# A minibinder against bacterial nitrogen regulatory protein P-II

Target, P-II: MKYITAVFKPSRLDAVLDAVTAAGASGVTVTEVRGYGRQQGKTEVYRGAEYEVRLLPKVRIEVAVSDAIVEKIVDAITAAANTNKIGDGKIFVMDLEGVMRIRTGEKNEAALTS

Starting binder, 78 residues: MDLILMYKYGYFYLQLYDPDENKHYPAKRFDSAEDIIDYIEENGIPELDEDDKADLRYYLRVVRRDGGKIVVPDEEEF

A model of the two together, with the target as the first chain:
């Protein structure tokens, strides 16, 4: 089982949700977040002077998936979120030790089915 | 150049900001988010496609809702 967290541009949210649903994801959590990006080749570093902080609104999704579909879900997110621009985001794939469906007490793979 | 987006007292504000010099240019007032987007497009700073406009609309909704400012860099990496 894998836990997928992806952060990307807000304009891509609907496309990503459609793509991961079509790829077999059944439950997706969406969070508004702020991303701190780094500009290419900055040579003027912070010297105690107050500069504008570059916190940019992004969207984070979280989804638990079986190992069988993790590659398909990652590919779906990648294709849907990509604009070929800086700031398109990142996908993080983590091992998931356990899942529990609160309503039924179903565990692990049984908890990942709709 | 970075873009600083603000919302105060029923108006949107756009301010150009040079991060290398820590220099703020005069803020310009707008009645709506679309007026800001049209202004940026007309002045070519930065060049906008439809995805860029959709993100800017989102940022302007956020600043209207939450107050404060959003600094939109010309380049960034998460």
């Amino acid at each position: 089982m894998k836990y997928i967290t992806a952060v990307f541009k807000p304009s891509r949210l609907d496309a990503v949700l459609d793509a991961v649903t079509a790829a077999g994801a059944s439950g997706v959590t969406v969070t508004e977040v702020r991303g701190y990006g780094r500009q290419q080749g900055k040579t003027e570093v912070y010297r105690g002077a107050e500069y504008e902080v570059r916190l940019l609104p992004k969207v984070r999704i979280e989804v638990a998936v079986s190992d069988a579909i993790v590659e398909k879900i990652v590919d779906a997110i990648t294709a849907a979120a990509n604009t070929n621009k800086i700031g398109d985001g990142k996908i993080f794939v983590m091992d998931l030790e356990g899942v529990m469906r609160i309503r039924t007490g179903e565990k692990n793979e049984a908890a990942l089915t709709s | 150049m970075d873009l600083i987006l603000m919302y105060k007292y029923g108006y949107f504000y756009l301010q150009l900001y040079d991060p290398d010099e820590n220099k703020h240019y005069p803020a310009k007032r707008f009645d709506s988010a679309e007026d800001i987007i049209d202004y940026i497009e007309e002045n070519g700073i930065p060049e906008l496609d439809e995805d860029d406009k959709a993100d800017l609309r989102y940022y302007l909704r956020v600043v209207r809702r939450d107050g404060g400012k959003i600094v939109v860099p010309d380049e960034e990496e998460f």

The site on P-II combined a nonpolar patch (Pro10, Leu56, Pro57) with Ser11, the acidic Glu32 and Glu52, and the basic Arg12, Arg38, Arg54, Lys58 and Lys85. The binder met it mainly with its second helix, fifth strand and C-terminal tail. All structures and binding effects described here were predicted by computation, and none was measured. Each mutant was made from the baseline, the best design up to that point, and compared with it. Mutations always refer to binder residues.

1. The first mutant combined Asp55Asn and Tyr58Trp in the second helix with Glu77Asp in the tail. Asp55 had hydrogen-bonded to target Ser11, Tyr58 had rested on target Pro10 and Pro57 while hydrogen-bonding to Glu32, and Glu77 had paired its backbone with target Arg38. The result was a predicted gain, and all three mutations entered the baseline. Asn55 and Asp77 preserved the old bonds, while Trp58 covered target Pro10, Glu32 and Val59. Binder Asp51 also gained contacts with target Ser11 and Thr83. The broader indole may have filled the surface better, though its contribution was not isolated.

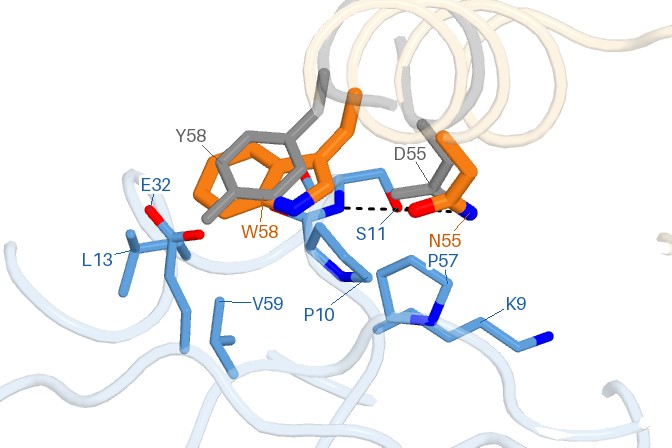
Tyr58Trp and Asp55Asn near target Pro10, Ser11, Glu32 and Val59, with old side chains gray, new ones orange and target residues blue. Each close-up shows one of several predicted models, with close polar atoms joined by dashes; the text goes by what most predictions agree on, which may be fewer bonds.

2. Asn55Asp and Trp58Phe altered the helix residues lying against target Ser11 and against Pro10, Glu32 and Val59, respectively. This mutant ranked lower. Asp55 still bonded to Ser11, but Phe58 touched target Pro57 in place of Val59, and binder Asp51 lost its contacts with target Ser11 and Thr83. The smaller ring, the restored charge or both may have seated the helix less well.

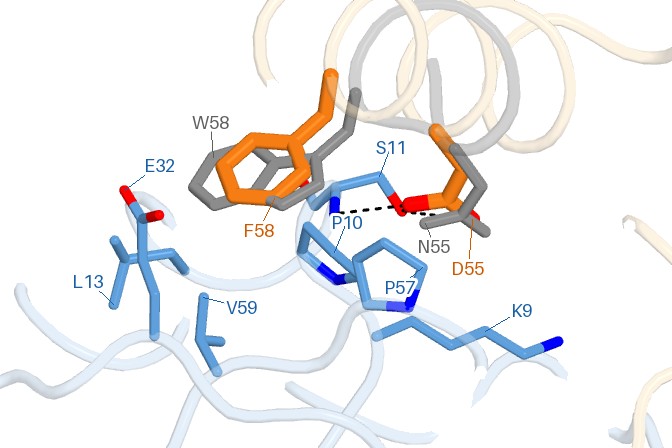
Trp58Phe and Asn55Asp beside target Pro10, Ser11, Glu32, Pro57 and Val59.

3. Ile70His replaced a fifth-strand residue resting on target Pro57, and Glu76Asp shortened a tail residue that touched target Leu56 and Gly87 and formed a salt bridge with Lys58. The predicted loss was large, and the mutant could not be placed reliably on the target. Histidine may have been too polar for the proline surface, or aspartate too short to reach the lysine.

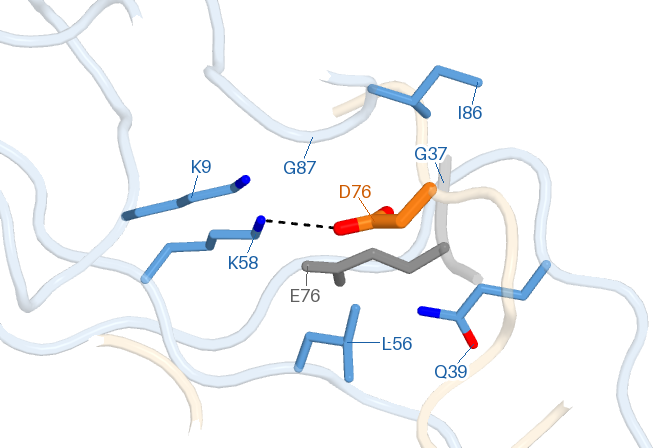
Glu76Asp among target Gly37, Leu56, Lys58 and Gly87.

4. Lys8Glu, in the first strand, and Pro46Arg, in a loop, changed residues with no stable hold on the target. The pair came out ahead in the prediction and was carried forward. Neither new side chain made a lasting contact. Elsewhere, binder Val72 settled on target Leu56, while the binder's Val62 lost target Pro57 and its Asp66 lost target Arg34. These exchanges did not explain the gain.

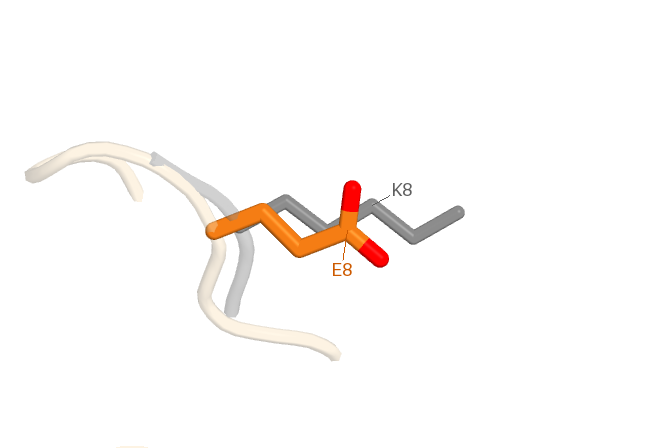
Lys8Glu, with no target residue close enough to be drawn.

5. Tyr17Phe, Glu75Thr and Phe78Tyr came together. Tyr17 had only grazed target Arg47 and Arg54, and Glu75 had brushed target Arg38, Gln39, Gln40 and Ile86. Phe78 had lain on target Val7 and Gly35, its backbone bonded to Lys90. The mutant was a poorer predicted binder. Tyr78 kept those contacts and Thr75 bonded to the backbone of target Gln40, but Phe17 had no stable partner and binder Val71 left target Arg54. Possible costs were a hydroxyl added at a nonpolar spot and an acid removed near Arg38.

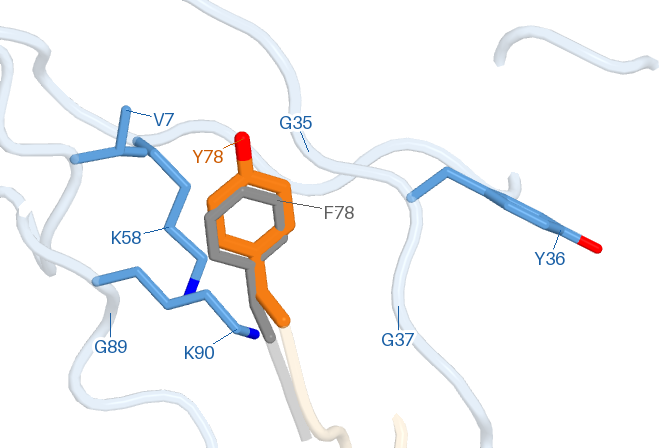
Phe78Tyr beside target Val7, Gly35 and Lys90.

6. Tyr17Phe recurred with Asn22Phe and Glu75Lys. All three old residues were marginal, with Asn22 just reaching target Arg47. Together the mutations were expected to hurt. Both phenylalanines met target Tyr51, and Phe22 also met Tyr46, while Lys75 merely brushed target Ile86. The binder's Asp51, Pro73 and Glu76 lost packing against target Ser11, Gln39 and Leu56, respectively. New aromatic contacts at the edge apparently failed to offset losses in the helix and tail.

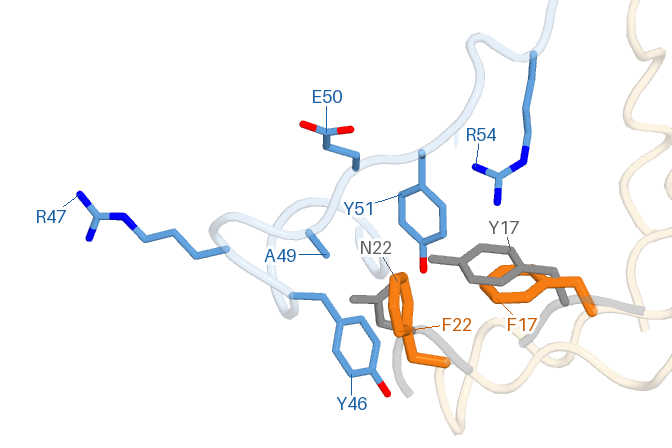
Asn22Phe and Tyr17Phe near target Tyr46, Arg47 and Tyr51.

7. Asp2Glu lengthened the first-strand acid that paired with target Arg54, and Asp74Lys reversed a tail charge with no regular partner. The predicted ranking hardly moved, so the baseline stood. Glu2 kept the salt bridge and Lys74 stayed free. Binder Val71 gained a backbone bond to target Val53, but binder Lys69 traded its bridge to target Glu52 for packing on Val53. Either acid seemed able to serve Arg54.

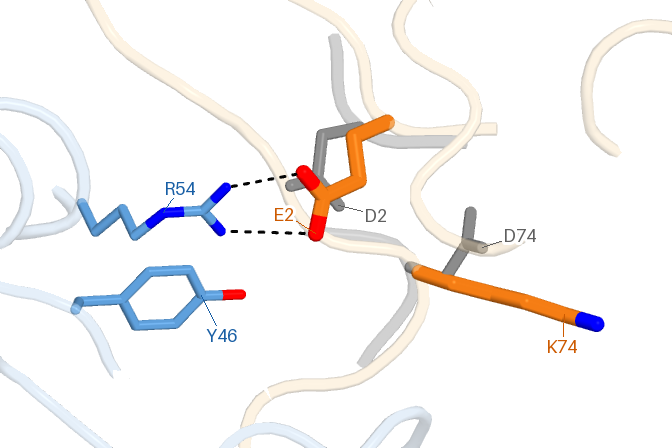
Asp2Glu and Asp74Lys, with target Tyr46 and Arg54.

8. Asp2Glu, again at the partner of target Arg54, was joined by Glu34Asp and Leu60Phe, at helix positions without persistent target contact. The prediction was essentially unchanged. The Arg54 bridge survived, Asp34 and Phe60 remained uninvolved, and the same rearrangement appeared around target Val53, suggesting that it accompanied Glu2 without bringing a clear benefit.

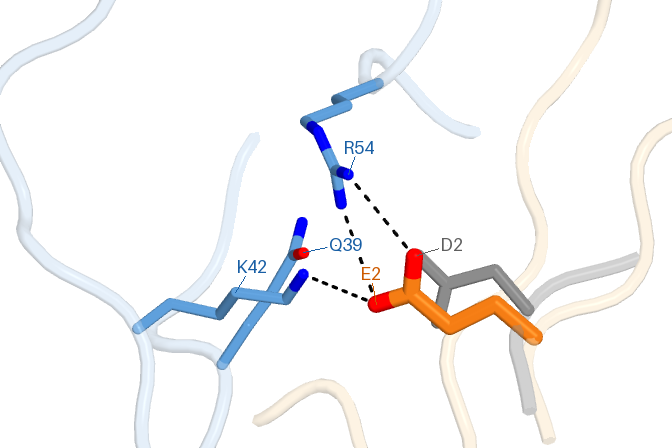
Asp2Glu near target Gln39, Lys42 and Arg54.

9. Val71Asn, Pro73His and Phe78Ser made three nonpolar residues polar. Val71 had touched target Arg54, Pro73 target Gln39, and Phe78 target Val7, Gly35 and Lys90. This mutant came out behind in the prediction, and its pose shifted. Asn71 lay against target Val53 and His73 hydrogen-bonded to Gln39, but Ser78 held nothing, and the binder's Val72 and Glu76 both left target Leu56. Losing the terminal ring plausibly removed an anchor, although the other mutations may have contributed.

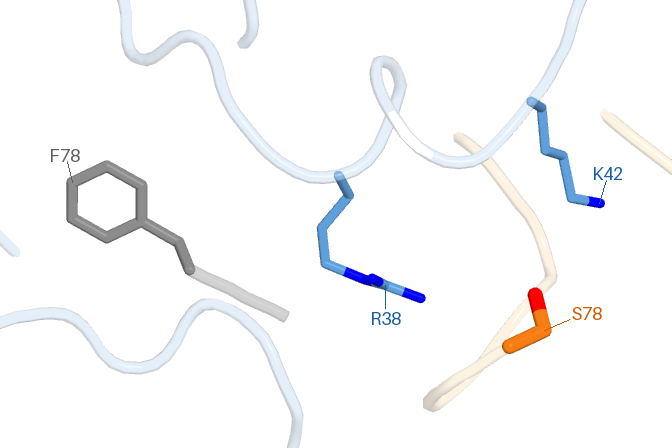
Phe78Ser with target Arg38 and Lys42, the baseline binder superimposed on the mutant's pose.

10. Asp2Leu, Ile70Thr and Asp77Tyr affected three interface residues. Asp2 had bridged to target Arg54, Ile70 had covered target Pro57, and Asp77 had touched target Ile86 while pairing its backbone with Arg38. The mutant ranked far lower. Leu2 lost the bridge, and Thr70 scarcely reached target Leu56 and Pro57. Tyr77 spread over target Arg38, Gln39, Gln40 and Ile86 and bonded to Gln40, but lost the backbone pairing. Its extra surface probably could not replace the specific interactions given up.

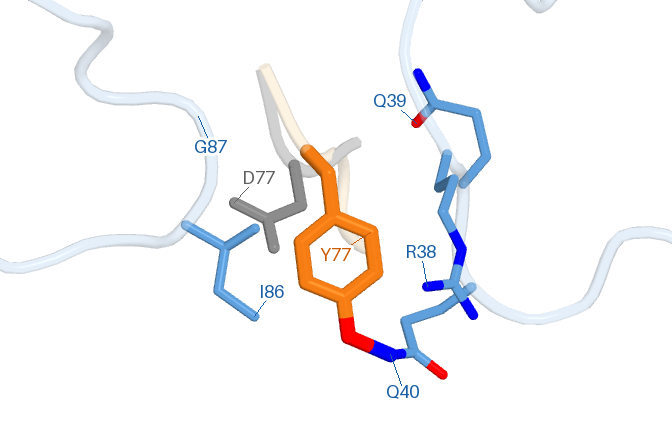
Asp77Tyr against target Arg38, Gln39, Gln40 and Ile86.

11. Asn22Gln and Glu75Ser changed peripheral residues, near target Arg47 and Arg38 respectively, while Asn55Arg replaced the hydrogen-bonding partner of target Ser11. A large predicted loss followed, with no trustworthy binding arrangement. Arg55 was the likeliest cause, though it was never tried alone: a long cation would probably fit poorly where compact side chains had bonded to Ser11, close to target Lys9 and Lys58.

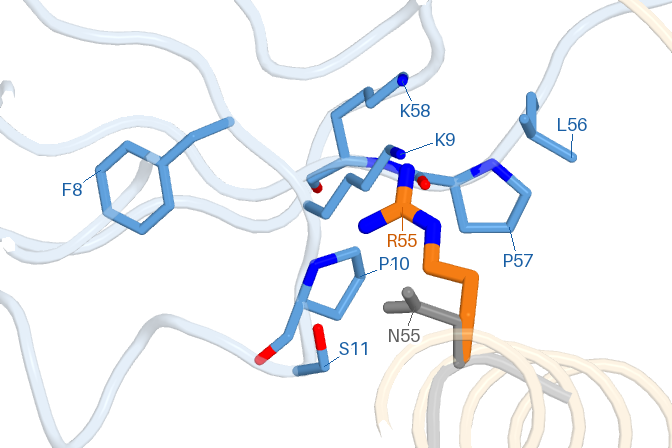
Asn55Arg near target Lys9, Ser11 and Lys58, with the mutant superimposed on the baseline's pose.

12. Asp2Glu, at the bridge to target Arg54, was combined with Tyr9Asn, at a loop position lacking a stable contact, and Asn22Asp, at the fringe of target Arg47. This was a better predicted binder and became the baseline. Glu2 held the bridge, while Asn9 and Asp22 had no lasting partners. The binder's Val62 regained target Pro57, its Asp66 regained target Arg34, and its Phe78 reached target Lys58, although its Lys69 lost target Glu52. Since mutants 7 and 8 had carried Glu2 without benefit, the other two mutations may have helped indirectly, perhaps through added negative charge near a basic surface.

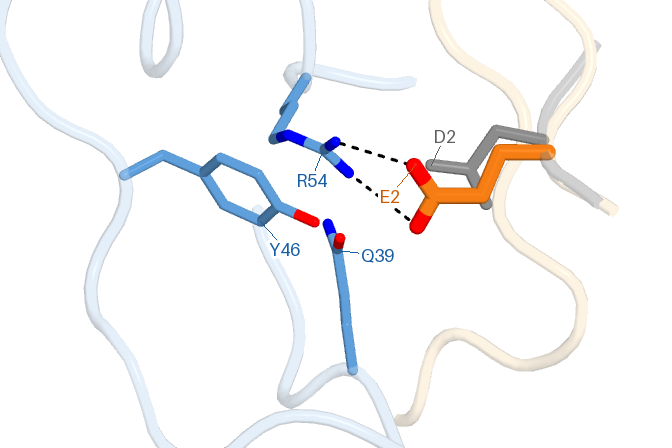
Asp2Glu with target Gln39, Tyr46 and Arg54.

13. Trp58Phe, Arg65Phe and Asp77Thr came next. Trp58 had covered target Pro10, Glu32 and Val59, Arg65 had formed a salt bridge with that same Glu32, and Asp77 had engaged target Arg38 and Ile86. The mutant fell far behind in the prediction, and no dependable pose emerged. Shrinking the ring and removing a counter-charge may together have loosened the helix around Glu32, with the tail mutation a further possible cost.

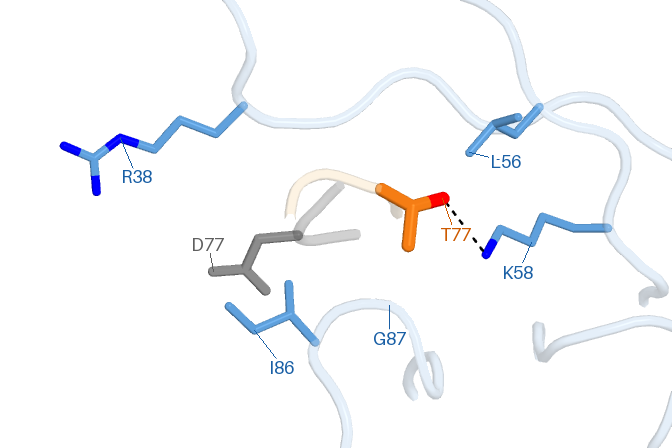
Asp77Thr near target Arg38, Ile86 and Gly87.

14. Tyr13Trp in the second strand, Arg64Lys in the second helix and Asp74Lys in the tail all replaced residues without sustained target contact. The mutant ranked about level with the baseline and was not retained. The new side chains stayed clear of the target. Binder Trp58 gained target Pro57, while the binder's Pro19 lost target Lys42 and its Arg61 lost target Glu32. Position 74 again appeared tolerant of a positive charge.

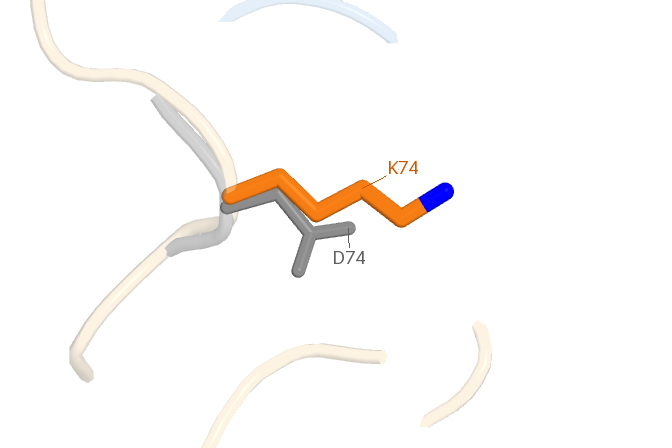
Asp74Lys, with no target residue within drawing range.

15. Phe12Tyr and Glu34Asp made conservative changes in the second strand and first helix, where neither residue held the target. No appreciable predicted effect resulted, and the baseline remained. The contacts were unchanged, as would be expected for small alterations outside the interface.

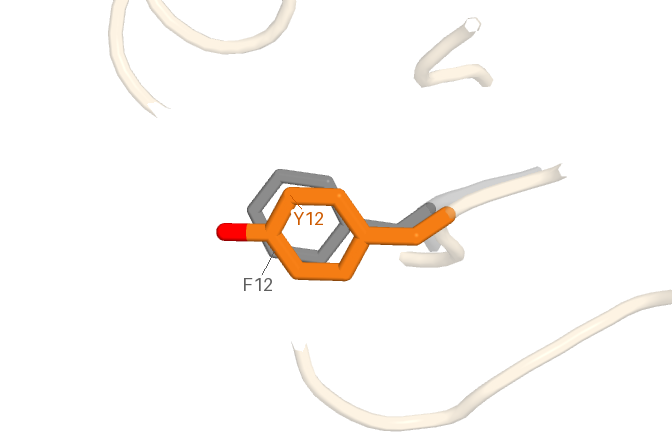
Phe12Tyr, with no target residue near enough to show.

16. Glu41Ile, Leu60Phe and Arg64Lys changed helix residues that made no regular contact with P-II. The prediction was again much the same, and the mutations were not kept. None of the replacements engaged the target, so the added hydrophobic surface presumably had nothing on P-II to pack against.

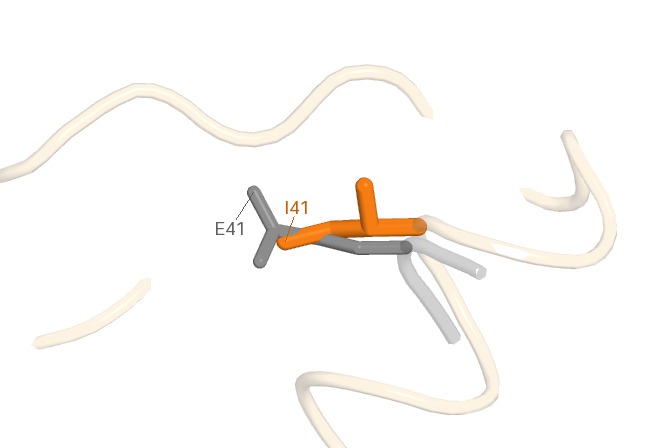
Glu41Ile, with no target residue close enough to appear.

The best design overall was mutant 12, which carried Asp2Glu, Lys8Glu, Tyr9Asn, Asn22Asp, Pro46Arg, Asp55Asn, Tyr58Trp and Glu77Asp. It ranked far above the starting binder, and its interface was predicted with confidence.

Final binder: MELILMYENGYFYLQLYDPDEDKHYPAKRFDSAEDIIDYIEENGIRELDEDDKANLRWYLRVVRRDGGKIVVPDEEDF

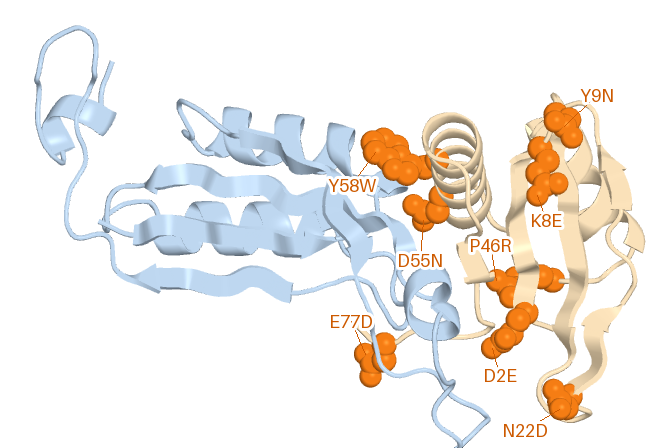
The final complex, with the target pale blue, the binder pale orange and the side chains that differ from the start as orange spheres.

The predictions favored a binder whose second helix placed compact, polar Asn55 on target Ser11 and broad, aromatic Trp58 over target Pro10, Glu32 and Val59. Nonpolar packing from the binder's Tyr59, Val62 and Ile70 covered target Pro57. Complementary charges surrounded this core: binder Arg61 and Arg65 for target Glu32, and acids at binder positions 2, 51, 66 and 76 for target Arg54, Arg12, Arg34 and Lys58, respectively, with binder Asp49 and Asp52 sharing target Lys85. In the tail, the favored arrangement kept the long Glu76, a short acid at 77 with its backbone paired to target Arg38, and Phe78 on target Val7 and Gly35.

The predictions disfavored mutants with a smaller ring at binder position 58, a bulky cation at 55, a polar residue at 70 or 78, or the loss of the charge at 2, 65 or 75, and new peripheral contacts did not rescue them. Because every mutant combined several changes, these preferences remained inferences about individual positions.